A phenylalanine on a helix of the transcription elongation factor GreA, from Candidatus Falkowbacteria, marks a site that also takes in nonpolar strand residues and proline-containing loops. An 87-residue minibinder is modelled against this surface, and each candidate is compared with the baseline, the best design so far. All structures and binding effects are computed from modelled interfaces, not measured.

Target sequence: MSDHIILTEEGKVKLEKELEQIKKVRLPAVIEKIEQAKEMGDLSENAEYHDAKDEQGLMMARASEIEGCLKIAIISEPNTSTDEVGMGSCFIAEDATGNRKEYTVVGFNEADPAVGRISNESPIGQAFMNKKPGETVEFEAPRGTIVFKIIEIK

Starting binder sequence: MISLEILDEIYIFFLMFFNDESLYKEFEKKIKELSKSKIKDFSAFEKKIDKFFERFIRKLEKSSRRPVYERYFKKFRRFIRRLRRRR

In silico complex, binder last:
Amino acid sequence: MSDHIILTEEGKVKLEKELEQIKKVRLPAVIEKIEQAKEMGDLSENAEYHDAKDEQGLMMARASEIEGCLKIAIISEPNTSTDEVGMGSCFIAEDATGNRKEYTVVGFNEADPAVGRISNESPIGQAFMNKKPGETVEFEAPRGTIVFKIIEIK
Amino acid sequence: MISLEILDEIYIFFLMFFNDESLYKEFEKKIKELSKSKIKDFSAFEKKIDKFFERFIRKLEKSSRRPVYERYFKKFRRFIRRLRRRR
């Protein structure tokens, strides 16, 4: 029972669409890019070849993950409140230097910190859960304490 | 040379993905070890991080979440390489 993944119905539909797009569109396209890069000579210094290979690997791993997640998914309703951070909440947080970024709490398999998607199961995601605008979270890092302040919940 | 600011970015990025307590505690120790070393080459840093992740993945061999962790490690490596390009 320990390996269930929580999804909203909308999240499930999005994963199913993503899986189909990967299999039918994106993988064939990146495979073509790889074949074209092979025709250009020395592959060891070909940045386009290496980027395409990285993309292929990410897509294959993503497809396998989606299939696994759909097998063990439990459907949950998203949090629509702006009073506190919850599953699916979109909020703005400010770091100690004043930089503000928009974050969204997502399921374990949907995380992508580069675009602000934080796993609800991660340490930072858990620290934000149930927090209200104006509240802060703190973490210890190599340079010292890192602080985030919640500015607004959309 | 890898600065403390870059190590903070790597640590925060890690803490937004992963949910296994033993994993992020072990990673915190690894990052602290690396902050004390005079590693001038990102390649050496990446190799140490790769060995850490390979060991963790072996512990997950029967977990249904292993494919997600493998994908996250690939994204993490890509993130580190992008930090290398900035410096």
């Amino acid at each position: 029972m320990s390996d269930h993944i929580i999804l909203t119905e909308e999240g499930k539909v999005k994963l199913e669409k993503e899986l189909e797009q990967i299999k039918k569109v994106r993988l064939p396209a990146v495979i073509e890019k790889i074949e074209q890069a092979k025709e250009m000579g020395d592959l060891s210094e070909n940045a386009e070849y290496h980027d395409a290979k990285d993309e292929q690997g990410l897509m294959m791993a993503r497809a396998s993950e989606i299939e696994g997640c759909l097998k063990i998914a439990i459907i949950s309703e998203p949090n629509t409140s702006t009073d506190e951070v919850g599953m699916g909440s979109c909020f703005i947080a400010e770091d100690a230097t004043g930089n503000r970024k928009e974050y969204t709490v997502v399921g374990f398999n949907e995380a992508d910190p580069a675009v602000g998607r934080i796993s609800n199961e991660s340490p930072i995601g858990q620290a934000f859960m149930n927090k209200k605008p104006g509240e802060t979270v703190e973490f210890e890092a190599p340079r010292g304490t890192i602080v985030f302040k919640i500015i607004e919940i959309k | 040379m890898i600065s403390l600011e870059i190590l903070d970015e790597i640590y925060i990025f890690f803490l937004m993905f992963f949910n296994d307590e033993s994993l992020y505690k072990e990673f915190e120790k690894k990052i602290k070890e690396l902050s004390k070393s005079k590693i001038k080459d990102f390649s050496a840093f990446e190799k140490k991080i790769d060995k850490f992740f390979e060991r963790f993945i072996r512990k997950l061999e029967k977990s249904s979440r292993r494919p997600v962790y493998e994908r996250y490690f690939k994204k993490f490596r890509r993130f580190i390489r992008r930090l290398r390009r900035r410096r």

The first candidate combines F17R and V68I. Binder F17 rests on target A111 and P113, and V68 on target E65, F108 and N109. Our calculations indicate that the pair disfavors complex formation, and it is dropped. The binder cannot be placed reliably, so its new contacts are unknown. A charge may suit the nonpolar alanine and proline poorly, but either substitution could be responsible.

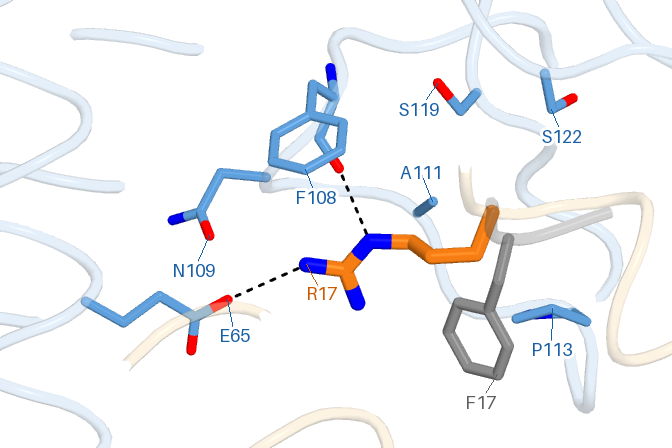
Binder F17R near target A111 and P113, with the old side chain gray, the new one orange and target residues blue. These views use one predicted model apiece and draw its polar contacts as dashes; the text counts only contacts that most of the models share.

Y11F alters a ring lying against target A141 and P142. It comes with R65Q, where arginine contacts target F108, hydrogen-bonds to the H4 backbone and forms a salt bridge with E121. Per the model, affinity probably does not change, and the baseline stays. F11 keeps both contacts, whereas Q65 only grazes F108, suggesting that neither the hydroxyl nor the salt bridge is essential.

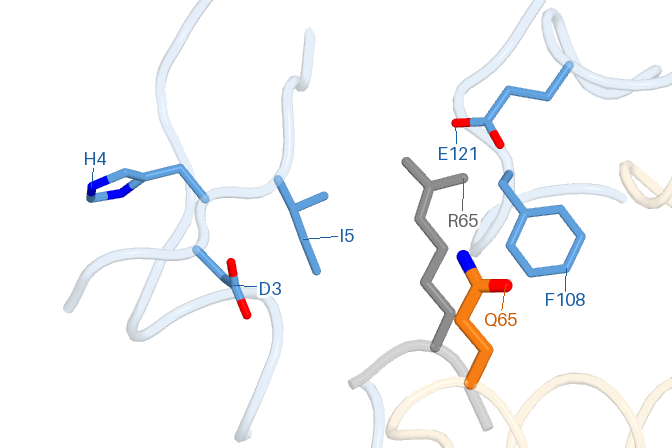
Binder R65Q with target H4, F108 and E121.

M16I and F18M follow. Binder M16 nestles among target Y103, P113, I118 and I124, while F18 skims E121, S122 and P123. The predicted binding verdict is neutral, and neither is kept. M18 remains peripheral, and I16 retains the backbone hydrogen bonds to target S119 and S122 but loses Y103 and I124. Other contacts shift both ways, and gains such as binder L15 reaching target F139 may offset the losses.

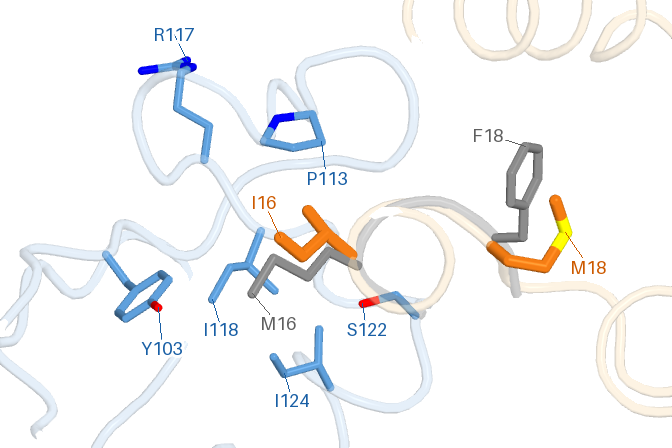
Binder M16I and F18M with target Y103, P113, I118 and I124.

L15K replaces a leucine that lies against target P123 and I124 and hydrogen-bonds through its backbone to S122 and I124. Its partner, K75P, replaces a lysine paired with target D112. This is likely a poorer binder than the baseline, according to the model, and is discarded. No dependable bound structure emerges. Burying a charge and placing proline within a helix are both plausible causes.

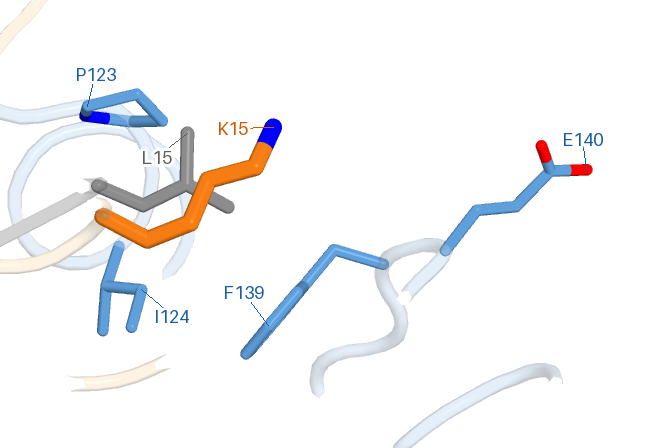
Binder L15K with target P123, I124 and F139.

D41N changes a loop residue with no lasting target contact, and Y72Q a tyrosine that covers target F108, N109 and A111 and hydrogen-bonds to the F108 and A111 backbones. Our calculations indicate that the pair favors complex formation, and it enters the baseline. Q72 keeps the packing and hydrogen bond with F108, while N41 stays uninvolved. The reduced contacts do not explain the gain, and neither substitution can be credited alone.

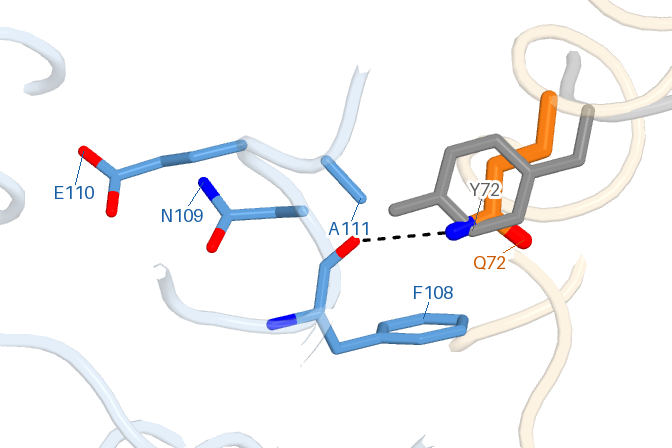
Binder Y72Q with target F108, N109 and A111.

K32R and S35A lie in the binder's second helix, where K32 makes no consistent contact and S35 brushes target P142. Per the model, they probably leave affinity unaltered, and they are not retained. R32 just reaches target E140, A141 and P142, and A35 still brushes P142, contacts apparently too light to matter.

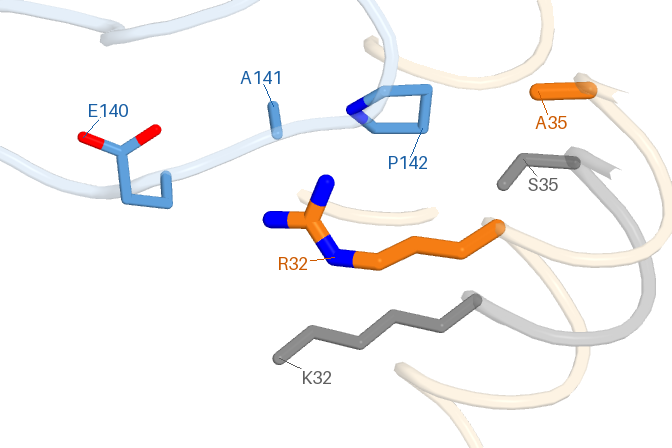
Binder K32R and S35A with target E140, A141 and P142.

The next candidate carries N19G and E28Q. Binder N19 touches target F108 and hydrogen-bonds to E121, whereas E28 has no regular partner on the target. The computed binding verdict is favorable, and both are carried forward. G19 only skims target E121 and S122, and Q28 remains unengaged. Binder F18 now settles on target F108 in place of R65, while binder I12 loses target I124 and K75 its salt bridge to D112. Glycine may let the loop relax, although the charge removed at position 28 could also contribute.

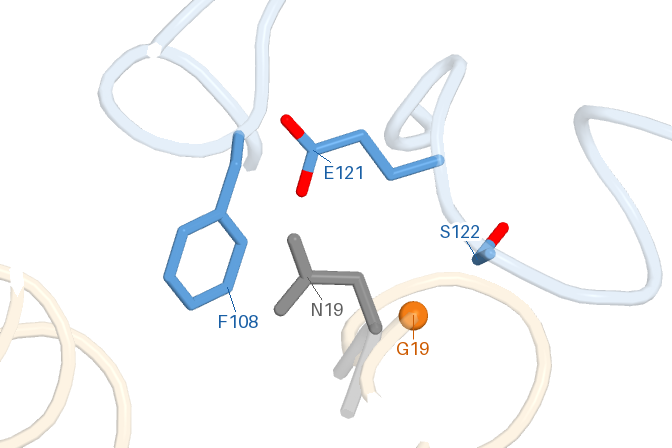
Binder N19G with target F108, E121 and S122.

I12Y and V68T alter two aliphatic residues: I12 meets target I146, and V68 now meets target C69, F108 and N109. The prediction is a far poorer binder than the baseline, and the pair is rejected. With no trustworthy placement, the cause is uncertain. Tyrosine may crowd its niche, or threonine may put a hydroxyl where nonpolar packing is preferred.

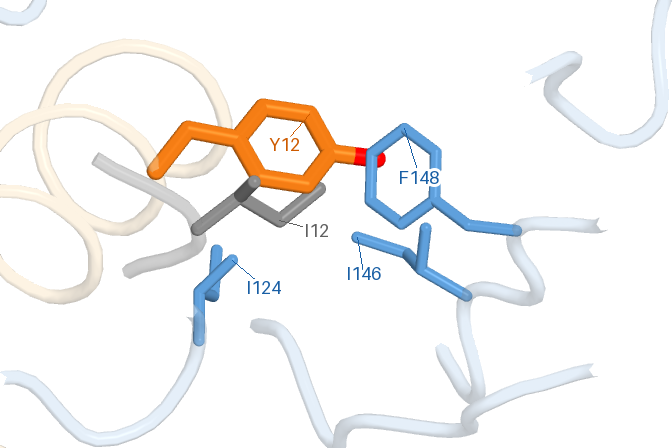
Binder I12Y with target I124, I146 and F148.

F13Y and F17A face one target loop, where binder F13 contacts P113 and A114, and binder F17 contacts A111 and P113. Our calculations indicate that together they favor complex formation, and they join the baseline. Y13 keeps both partners, while A17 touches only P113. Position 17 evidently needs no ring, but the Y13 hydroxyl shows no hydrogen bond to the target, and the contacts leave the gain unexplained.

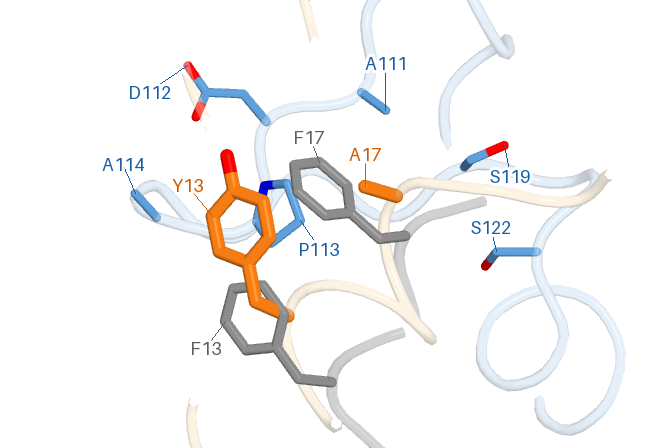
Binder F17A and F13Y with target A111, P113 and A114.

K32R and S35A return on this baseline, with K32 again unengaged and S35 grazing target P142. Per the model, affinity is probably unchanged, so the baseline stands. R32 finds no steady partner and A35 stays marginal. Binder Y11 gains contact with target E140, and binder K75 with target D112, seemingly to little effect.

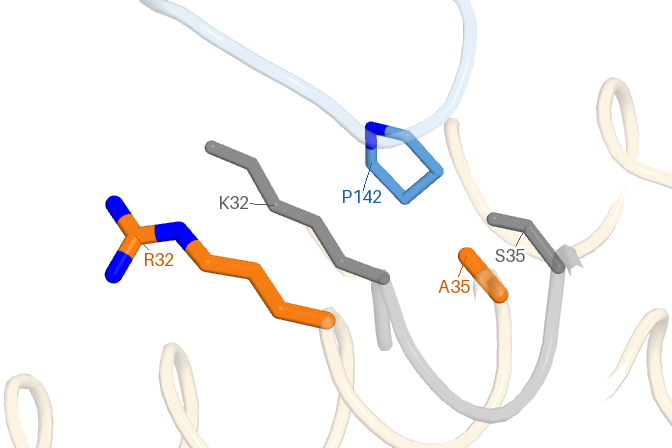
Binder S35A and K32R with target P142.

F18A and R85A shorten two side chains. F18 by now only lightly touches target S122 and P123, and R85 has no persistent target contact. The predicted binding verdict is unfavorable, and the pair is set aside. A18 does gain a backbone hydrogen bond to S122, so the contacts do not account for the loss. A bulky residue may support the binder's loop, or the charge of R85 may matter.

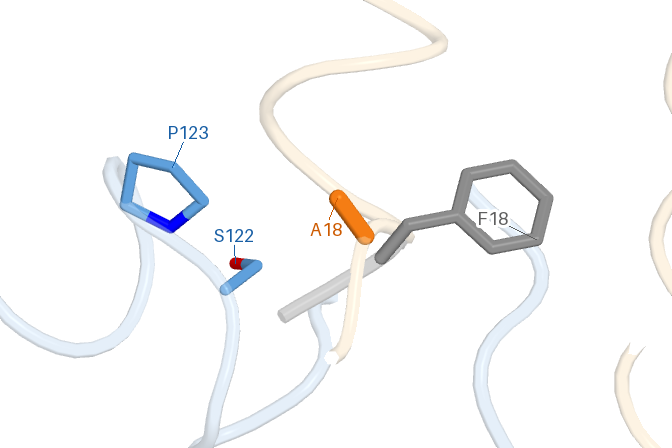
Binder F18A with target S122 and P123.

L4P changes a leucine beside target R143, and V68L the valine against target F108 and N109. The modelled binder is likely on par with the baseline and is not adopted. P4 still meets R143, and L68 adds target I5 to the existing contacts. Proline is probably tolerated because it falls near the start of its helix, while leucine preserves nonpolar packing.

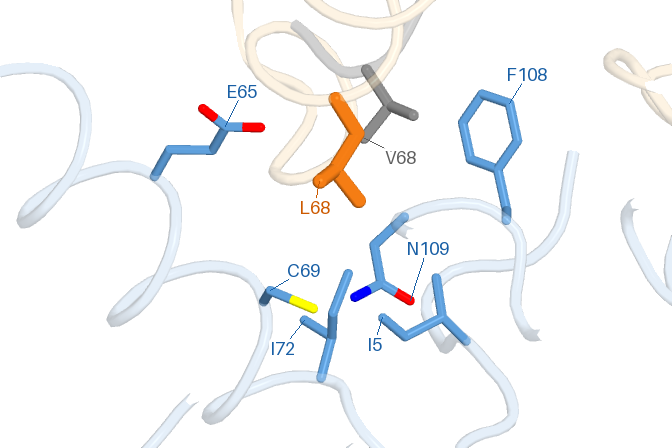
Binder V68L with target I5, F108 and N109.

D8E lengthens an aspartate that holds target R143 through a salt bridge and a hydrogen bond to its backbone, and Y69F alters a ring resting on target F108. Our calculations indicate that the pair is neutral toward complex formation, and the baseline remains. E8 keeps those bonds and also reaches target A141, P142 and I146, while F69 stays on F108. These conservative substitutions appear to do much the same job as the originals.

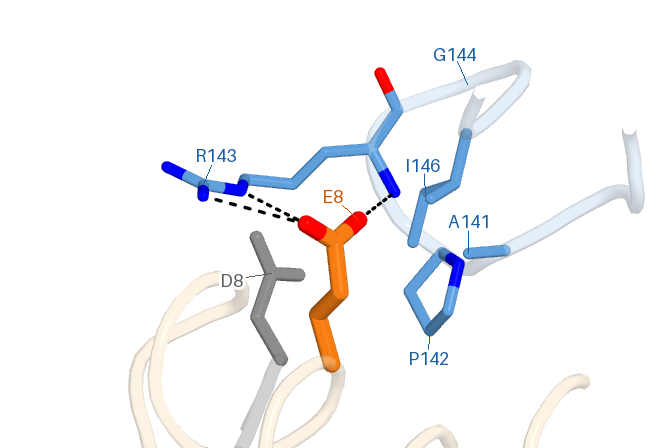
Binder D8E with target A141, P142, R143 and I146.

E5F and F18E exchange acidic and aromatic character. Binder E5 leans on target R143, and F18 skims S122 and P123. Per the model, the pair probably lowers affinity, and it is dropped. F5 still meets R143, and E18 makes only glancing contacts with target F108, E121, S122 and P123. Repulsion from E121 or lost nonpolar bulk in the loop could be responsible, though E5F cannot be excluded.

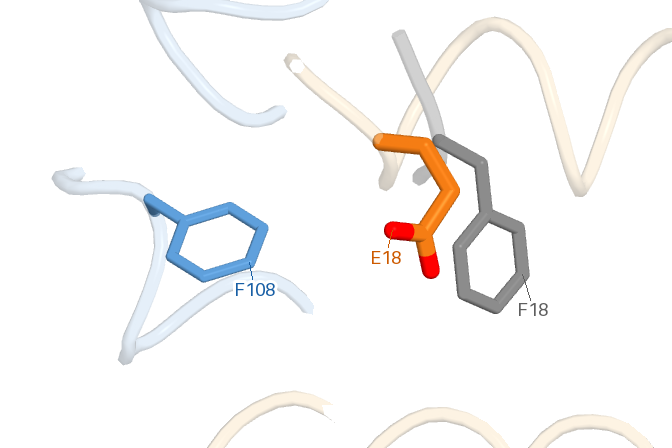
Binder F18E with target F108.

D8L and Y69V put aliphatic residues in place of the aspartate bonded to target R143 and the tyrosine on target F108. The computed binding verdict is neutral, and the baseline is unchanged. L8 trades R143 for target I146, and V69 still touches F108. Binder E5 also leaves R143, while Y11 gains target I146 and a hydrogen bond to the E140 backbone. These contacts may compensate for the missing salt bridge.

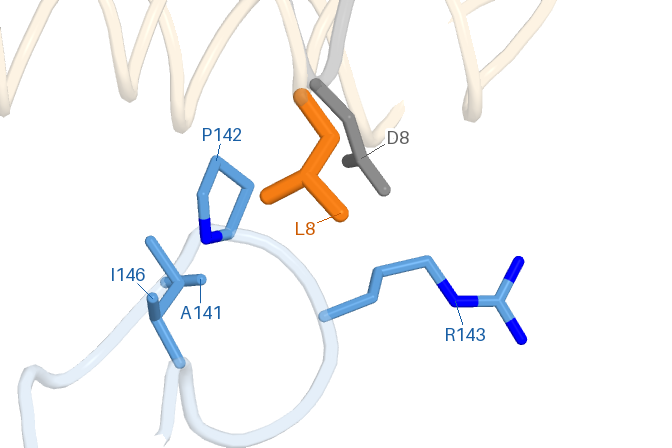
Binder D8L with target A141, P142, R143 and I146.

The best design is the ninth candidate, which carries F13Y, F17A, N19G, E28Q, D41N and Y72Q. It is predicted to bind far better than the starting design, and its interface is modelled with confidence.

Final binder sequence: MISLEILDEIYIYFLMAFGDESLYKEFQKKIKELSKSKIKNFSAFEKKIDKFFERFIRKLEKSSRRPVYERQFKKFRRFIRRLRRRR

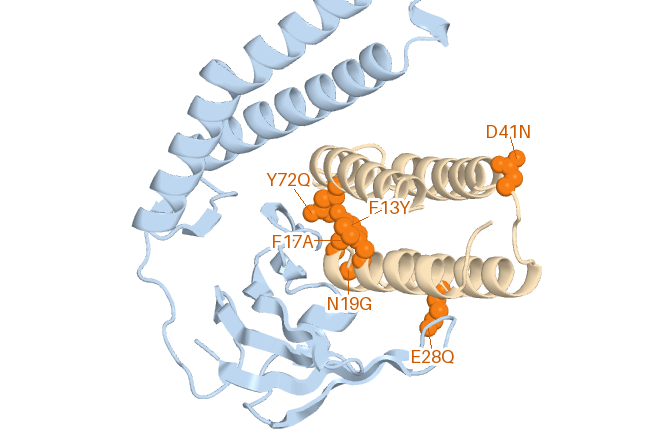
The whole final complex, with the target pale blue, the binder pale orange and side chains that differ from the start as orange spheres.

The predictions favor a binder whose first helix presents a nonpolar face. L15 and M16 cover target P123, I124 and their neighbors, with backbone hydrogen bonds to S119, S122 and I124, while L7, Y11 and I12 cover target A141, P142 and I146. Near target P113, the preferred combination is an aromatic residue at binder position 13 and alanine at 17. Around target F108, it is valine or leucine at 68, an aromatic residue or valine at 69, and glutamine at 72. The binder's loop fares best with a large nonpolar residue at 18 and glycine at 19, and the salt bridges from positions 8 and 65 appear replaceable. Because substitutions come in pairs, individual blame is tentative, but the predictions argue against positive charge at 15 or 17, tyrosine at 12, alanine or glutamate at 18, threonine or isoleucine at 68, and proline at 75.